The target was sulfopyruvate decarboxylase subunit alpha from Euryarchaeota.

Target sequence: MRGSLAIYNALKDSNIDFICSVPCANLKNLLKLIEEDKNIINIPATREEEAFGICAGAYLAGKKTAILMQNSGIGNSINAIASLYKTFQIPTLLIISHRGDLKEQIPAQIPMGRWIEKLLDVCEIPTYKPKTPEEAYKLIKYASSYMYKISYPVALLFDALYWEYDLEK

Starting minibinder, 72 residues: MSLKKIIYEAYLEYKEKYGEDPEENPRKAMKFIGEKLREKRELKTKDEYEEAAEYLELIFYDPEEFKKFAKQ

Backbone model:
């Protein structure tokens, strides 16, 4: 669980107290750690677009938020990013499992996997790609501060190799 | 007091106090509206968080329609 534990510890040490998530296989271990933490409000969403709405309201209510999702969720959230986050300059931390690229075996996943960095760039969302648990910790801490400096979302993309750190003892 | 009334009143108070629309200074406006919301009410549920974001969006795009809606 070394990969998920590093992300979880960075979120904790960054004082993220509100998490909205759309579950996927790679996020399983991370979501378990979050669910067990009584100091983090954890709200599952049906779709990623809904999570952006929930976290905008939570931000207004004084919460420091993160959204956990698979990369295809950016595709169904573009309007919410524009109409809420860009318009009102709302920070949030995007923890994104990057499918459809490295090691992907499902053809239907490939287009969004290849498009995600361009889509985030079009949305003007700064994006980082941690490769190790140590990088994940440092970059999440950086991004959680940086998102408040720019008053806008900051994203971290975690590819298929990153989640293999969860198989380490 | 209902969540929509709280947010609408905070929006109007911002405009009166600063003489500008929230989109002219979104960081200051969000801080102000958020402070007023937190003074009046604690949000606890998924629906309440979503509703707050919806009202913020609506009063920005159509404040006169939101004003009629808030009276209900």
């Amino acid at each position: 669980m070394r990969g998920s534990l590093a992300i979880y510890n960075a979120l904790k040490d960054s004082n993220i107290d509100f998490i909205c998530s759309v579950p996927c296989a790679n996020l399983k271990n991370l979501l378990k750690l979050i669910e067990e933490d009584k100091n983090i409000i954890n709200i599952p969403a049906t779709r990623e677009e809904e999570a952006f709405g929930i976290c905008a309201g939570a931000y207004l209510a004084g919460k420091k938020t993160a959204i956990l999702m698979q990369n295809s969720g950016i595709g169904n959230s573009i309007n919410a990013i524009a109409s809420l986050y860009k318009t009102f300059q709302i920070p949030t931390l995007l923890i994104i499992s990057h499918r459809g690229d490295l090691k992907e075996q499902i053809p239907a996943q490939i287009p969004m996997g290849r498009w995600i960095e361009k889509l985030l760039d079009v949305c003007e969302i700064p994006t980082y790609k941690p490769k190790t648990p140590e990088e994940a910790y440092k970059l999440i801490k950086y991004a959680s501060s940086y998102m408040y400096k720019i008053s806008y979302p900051v994203a971290l993309l975690f590819d298929a190799l990153y989640w293999e750190y969860d198989l380490e003892k | 007091m209902s969540l929509k009334k709280i947010i609408y009143e905070a929006y109007l108070e911002y405009k009166e106090k600063y003489g500008e629309d929230p989109e002219e200074n979104p960081r200051k406006a969000m801080k102000f509206i958020g402070e007023k919301l937190r003074e009046k009410r604690e949000l606890k549920t998924k629906d309440e968080y979503e509703e707050a974001a919806e009202y913020l969006e609506l009063i920005f795009y159509d404040p006169e329609e939101f004003k009629k809606f808030a009276k209900q």

All structures and the direction of every change in binding were computed, and none was checked by experiment.

The L43P/A53L candidate, set against the starting design, was predicted to be a far weaker binder. The binder's loop residue Leu43 had rested on target Ala61, and Ala53 in helix 3 on target Gly53. No reliable bound structure emerged, so the new contacts were unknown. One inference was that leucine needed more room than the close alanine-to-glycine fit allowed. The starting design remained the current lead.

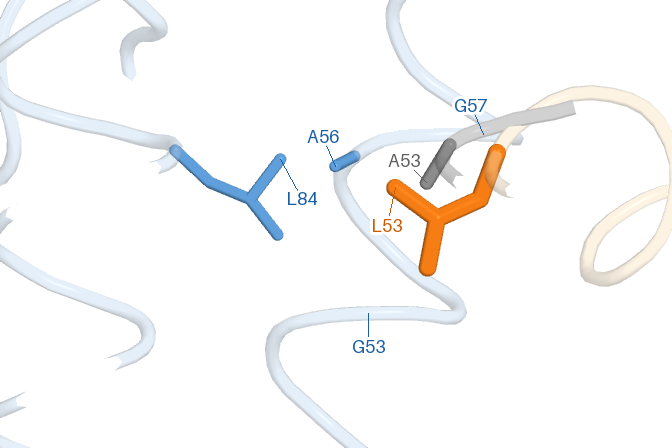
A53L is shown with target Gly53, Ala56, Gly57 and Leu84, with the old side chain in gray, the new one in orange and the target's residues in blue. Only one of the repeated predictions is pictured each time, with dashes for its possible hydrogen bonds; the description keeps to bonds found in a majority of the models.

Judged against the current lead, L56R/E57M conferred greatly diminished binding in the prediction. In binder helix 3, Leu56 had lain against target Phe88, while Glu57 had hydrogen-bonded to target Ser83 and touched Leu84. The candidate could not be placed on the target with confidence and was dropped. A charge introduced at a hydrophobic contact may have been costly, although the two substitutions were not separated.

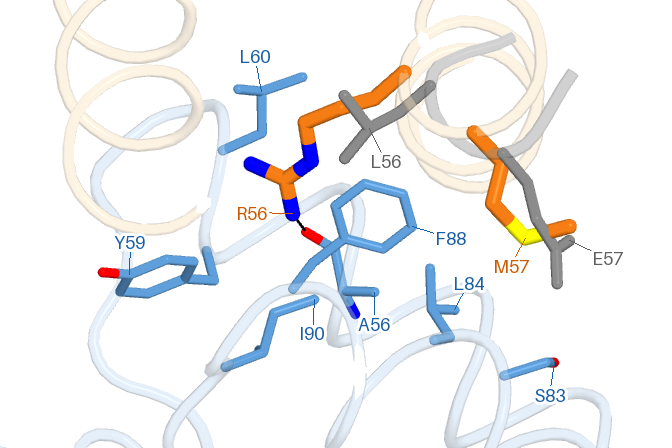
L56R and E57M are shown with target residues including Leu60, Ser83, Leu84 and Phe88.

The Y49F/A52V candidate was compared with the current lead, and its predicted binding was judged worse. In helix 3, Phe49 kept the tyrosine's contacts with target Phe18, Ile43, Ile54, Gly57 and Ala58. Val52 pressed on target Gly57 and Leu60, which alanine had only grazed, and binder Tyr61 gained a hydrogen bond to target Thr87. These contacts did not explain the decline. Neither substitution was kept.

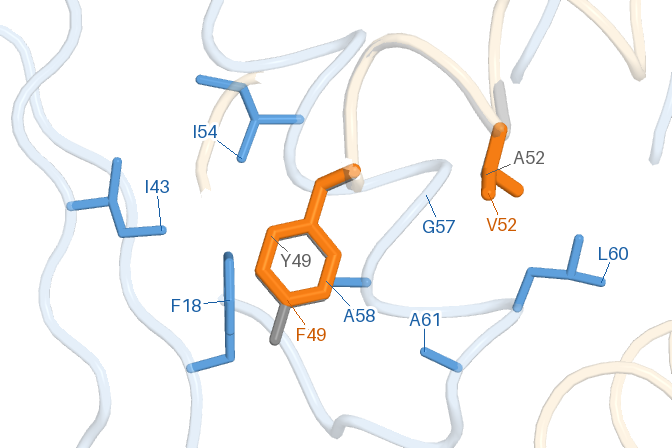
Y49F and A52V appear with target residues including Phe18, Ile54, Gly57 and Leu60.

Swapping in I7L/Y61V left the design about as good a binder, by computation. Leu7 in helix 1 only brushed target Leu60, as isoleucine had. Tyr61 in helix 3 had made marginal contact with target Ser83 and Thr87, and valine made no lasting contact. Both positions seemed peripheral, and the current lead was retained.

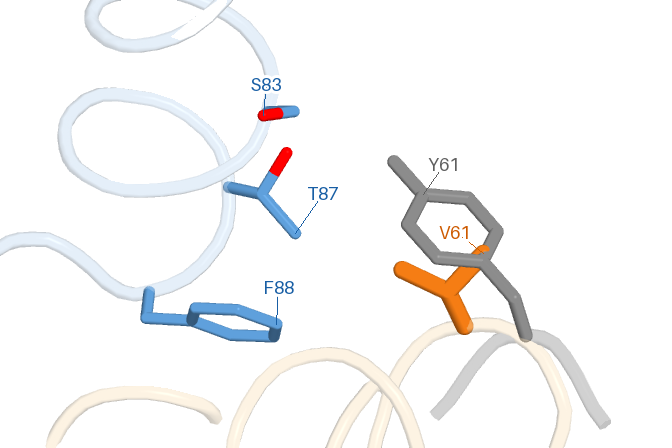
Y61V is drawn with target Ser83, Thr87 and Phe88.

The K46E/Y49S candidate was modelled as a far worse binder than the current lead. In helix 3, Lys46 had formed a salt bridge with target Glu50 and lain along target Ile43 and Ile54, while Tyr49 had covered the neighbouring hydrophobic patch. No trustworthy complex was obtained. Glutamate presumably turned attraction into repulsion, and serine was probably too small to replace the ring, but their shares of the loss were unknown. Both were discarded.

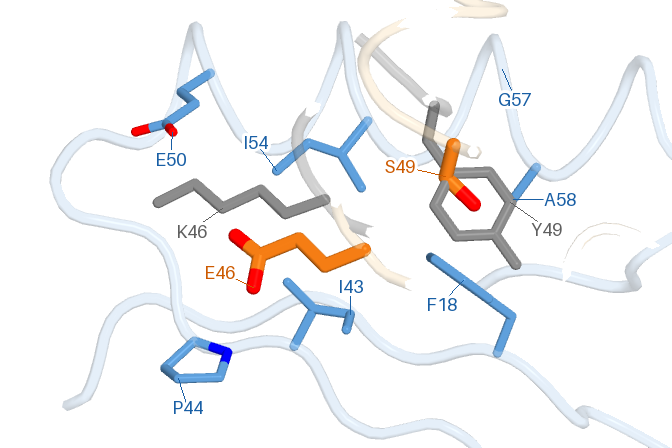
K46E and Y49S are shown with target residues including Phe18, Ile43, Glu50 and Ile54.

What L37I/E57L produced was weaker predicted binding. Leu37 in helix 2 had sat against target Leu60, which isoleucine hardly reached. Leu57 still touched target Leu84 but could not make the glutamate's hydrogen bond to Ser83. Binder Tyr61 gained hydrogen bonds to target Thr87 and the Ser83 backbone, whereas binder Pro26 and Arg27 gave up contacts with target Gln89, Ile150 and Ser151. The losses apparently outweighed the gains, and the current lead stood.

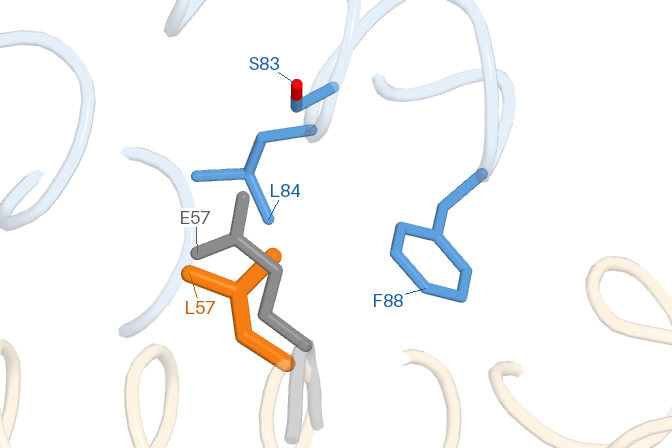
E57L appears beside target Ser83, Leu84 and Phe88.

The M30D/L37W candidate, set against the current lead, was computed to be a much weaker binder. Met30 in helix 2 had nestled among target Tyr59, Leu60, Phe88 and Ile90, with binder Leu37 also meeting Leu60. The new binding arrangement was too uncertain to read. Burying aspartate among nonpolar groups is generally expensive, and tryptophan may have been too bulky, so either could have contributed. Neither was carried forward.

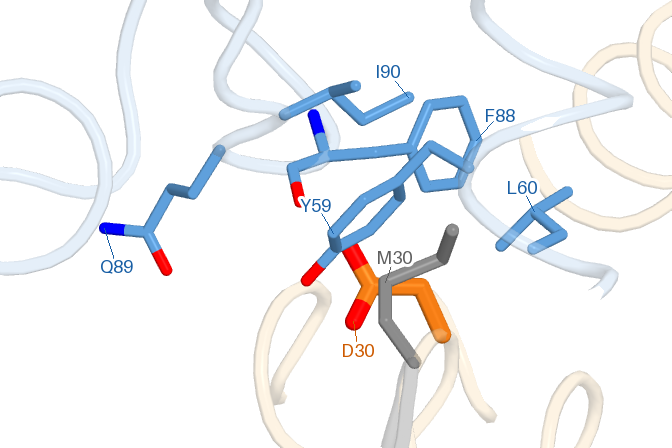
M30D is shown with target Tyr59, Leu60, Phe88, Gln89 and Ile90.

Relative to the current lead, A53Y/L56Y conferred sharply diminished predicted binding. Both helix 3 tyrosines reached further: Tyr53 added target Ala56 and Leu84 to its Gly53 contact, and Tyr56 added target Leu60 to Phe88. Binder Tyr61 also engaged target Phe88 and the Ser83 backbone. However, binder Pro26, Met30 and Tyr49 lost target Gln89, Phe88 and Ile54, respectively. The larger rings may have disturbed the fit elsewhere, and the candidate was set aside.

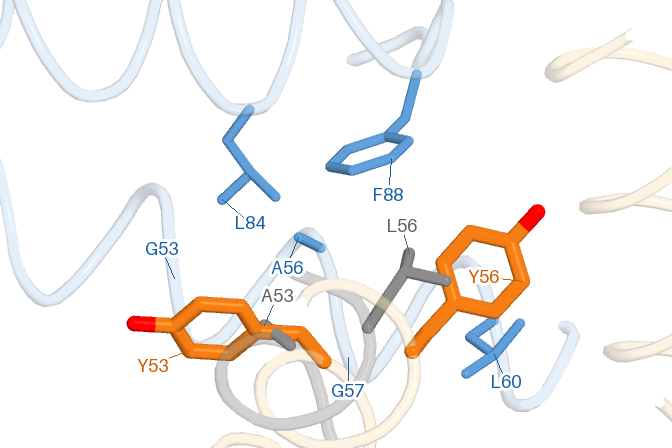
A53Y and L56Y are drawn with target residues including Gly53, Leu60, Leu84 and Phe88.

The E57K/I59V candidate was assessed against the current lead, and its computed binding was judged better. In helix 3, Lys57 stayed against target Leu84 without the hydrogen bond to Ser83, and position 59 had no persistent target contact before or after. Binder Pro26 lost target Gln89, binder Met30 lost target Ile90, and binder Arg27 lost its bond to the target's Ile150 backbone. The contacts therefore did not account for the gain. Lysine's charge may have suited the site, but its effect was not isolated. This candidate became the current lead.

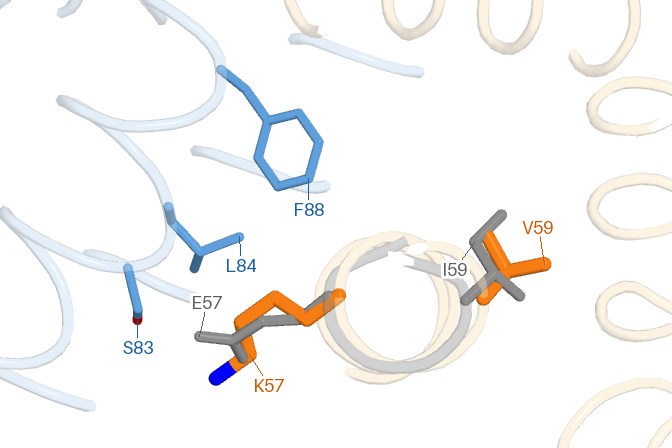
E57K and I59V are shown with target Ser83, Leu84 and Phe88.

Introducing R27N/G34A left the design a stronger binder in the prediction. In helix 2, Arg27 had touched target Gln89 and hydrogen-bonded to Ser151. Asn27 kept the Gln89 contact and bonded instead to the backbone of target Phe88. Ala34 settled on target Leu60, which glycine had scarcely reached, and binder Leu56 also gained contact with that leucine. The added methyl plausibly filled a small gap and steadied the helix, though the new hydrogen bond could also have mattered. Both substitutions joined the current lead.

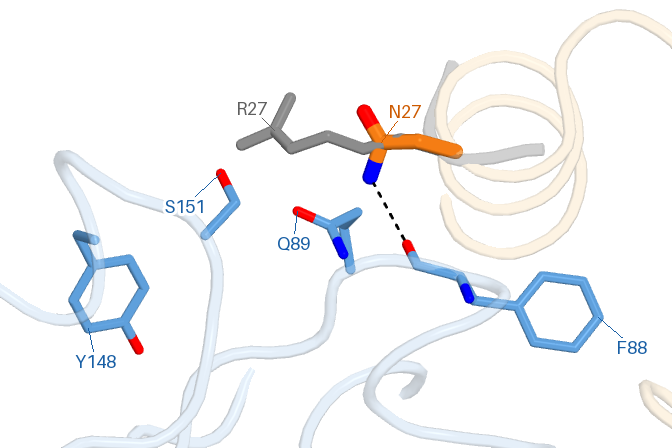
R27N appears with target Phe88, Gln89, Tyr148 and Ser151.

The R38D/F60I candidate was expected to be a worse binder than the current lead. Arg38 in helix 2 had hydrogen-bonded to the backbone of target Leu60 and leaned on Ala61. Aspartate, shorter and unable to donate that bond, made no stable contact. Ile60 in helix 3 still met target Phe88, as phenylalanine had. New contacts from binder Met30 to target Ile90, and from binder Tyr61 to target Thr87 and Phe88, apparently did not compensate. The pair was dropped.

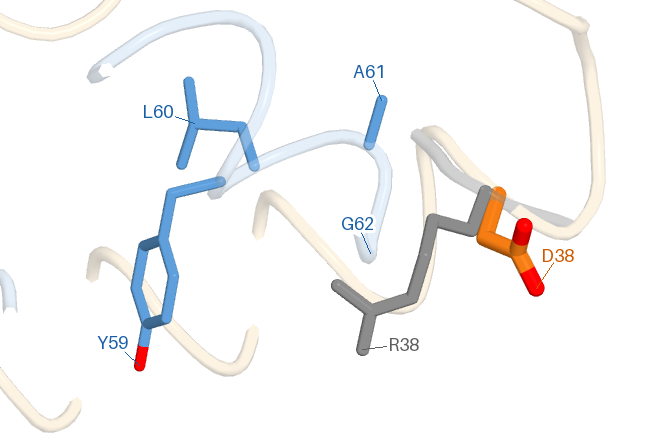
R38D is drawn with target Tyr59, Leu60, Ala61 and Gly62.

What R38H/L43F yielded was much weaker modelled binding. His38 lacked the arginine's bond to the target's Leu60 backbone and only skimmed Ala61. Phe43 in the binder loop kept the leucine's contact with target Ala61, which binder Tyr49 now reached too. A second loss without Arg38 suggested that its reach and hydrogen bond mattered, although the bulkier loop residue may have shared the blame. The current lead was unchanged.

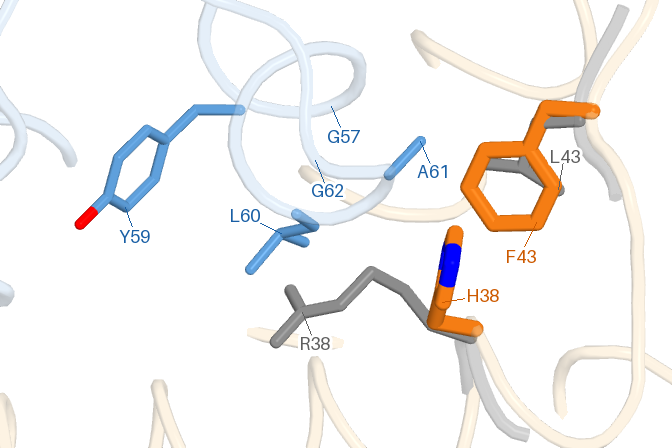
R38H and L43F are shown with target residues including Leu60, Ala61 and Gly62.

The N27K/L43P candidate, set against the current lead, was predicted to be a roughly equivalent binder. Lys27 stayed on target Gln89 and exchanged the Phe88 backbone bond for one to target Ser151. Pro43 retained contact with target Ala61, now joined by binder Glu42 and Tyr49, while binder Arg38 also lay against target Leu60. The tolerance of proline here pointed to A53L as the likelier problem in the first candidate, though the backgrounds differed. Neither substitution was adopted.

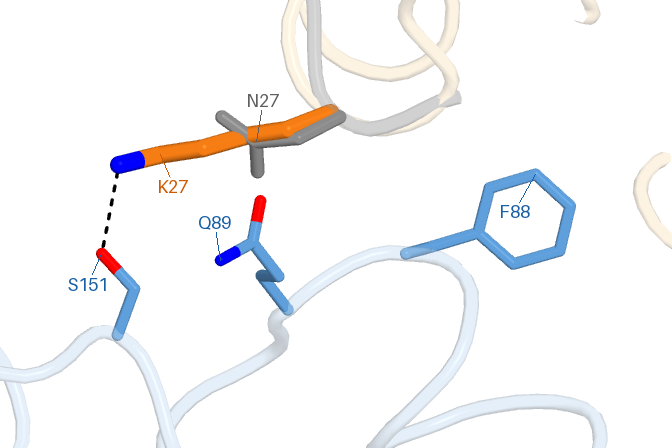
N27K appears beside target Phe88, Gln89 and Ser151.

Judged against the current lead, A34L/K46F conferred severely diminished computed binding. Binder Ala34 had fitted against target Leu60, and binder Lys46 had paired with target Glu50 while touching Ile43 and Ile54. The prediction gave no dependable placement. Phenylalanine could not form the salt bridge, and leucine may have overfilled a space suited to alanine. The candidate was rejected.

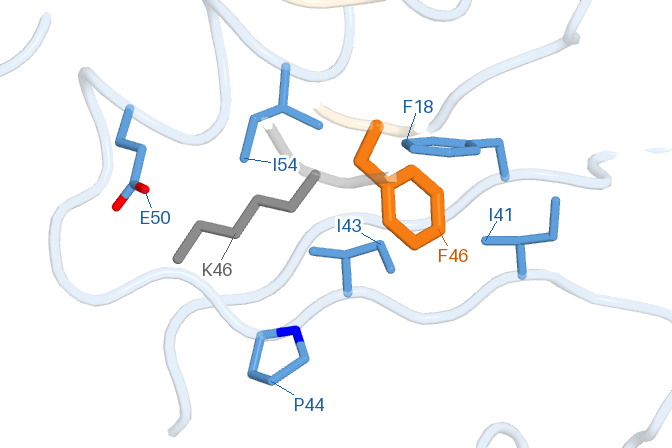
K46F is shown with target residues including Phe18, Ile43, Glu50 and Ile54.

The A53F/F60L candidate was weighed against the current lead, and its predicted binding was judged worse. Binder Ala53 had by then been resting on target Ala56 and Leu84, and phenylalanine added target Leu60, Phe88 and Ile90. Binder Leu60 preserved the contact with target Phe88, while binder Met30 and Lys57 gained target Ile90 and Phe88, respectively. Binder Tyr49, however, lost target Ile54 and Gly57. As with tyrosine at position 53, extra local contact seemed to come at the expense of the Tyr49 patch. The current lead was kept.

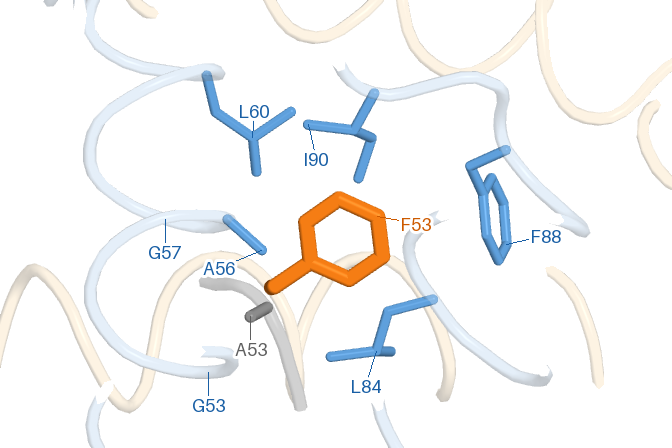
A53F is drawn with target residues including Ala56, Leu60, Leu84, Phe88 and Ile90.

The best design overall carried R27N/G34A/E57K/I59V. It was predicted to bind far better than the starting design, and its interface was modelled with confidence.

Final sequence: MSLKKIIYEAYLEYKEKYGEDPEENPNKAMKFIAEKLREKRELKTKDEYEEAAEYLKLVFYDPEEFKKFAKQ

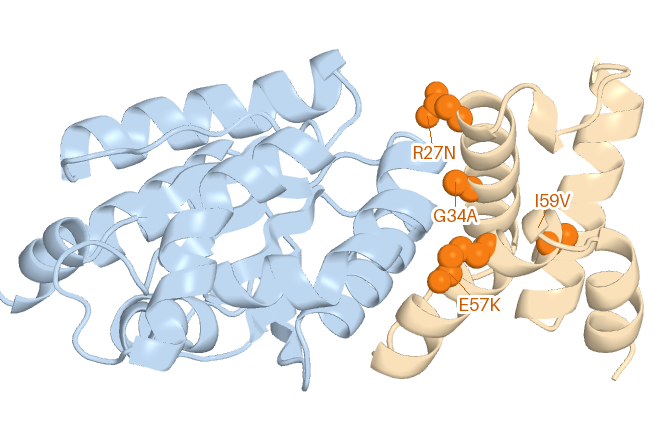
The whole final complex is shown with the target in pale blue, the binder in pale orange and the side chains that differ from the start as orange spheres.

The predictions favored a binder whose helices 2 and 3 covered two largely hydrophobic areas of the target. Around target Leu60 and Phe88, this meant nonpolar side chains at binder Pro26, Met30, Ala34, Leu56 and Phe60. Around target Phe18, Ile43 and Ile54, it meant the ring of binder Tyr49, with binder Lys46 supplying a positive charge for target Glu50. Hydrogen bonds to the target backbone came from binder Arg38 and Asn27, although lysine at position 27 appeared acceptable. Binder Lys57, lying on target Leu84, was favored in combination with Val59.

Because substitutions always came in pairs, these preferences remained inferences. The predictions argued against enlarging binder Ala53, going beyond alanine at position 34, placing charge at positions 30 or 56, and replacing Leu37, Arg38, Lys46 or Tyr49. They favored small side chains where binder and target came closest, even when a larger one touched more of the target.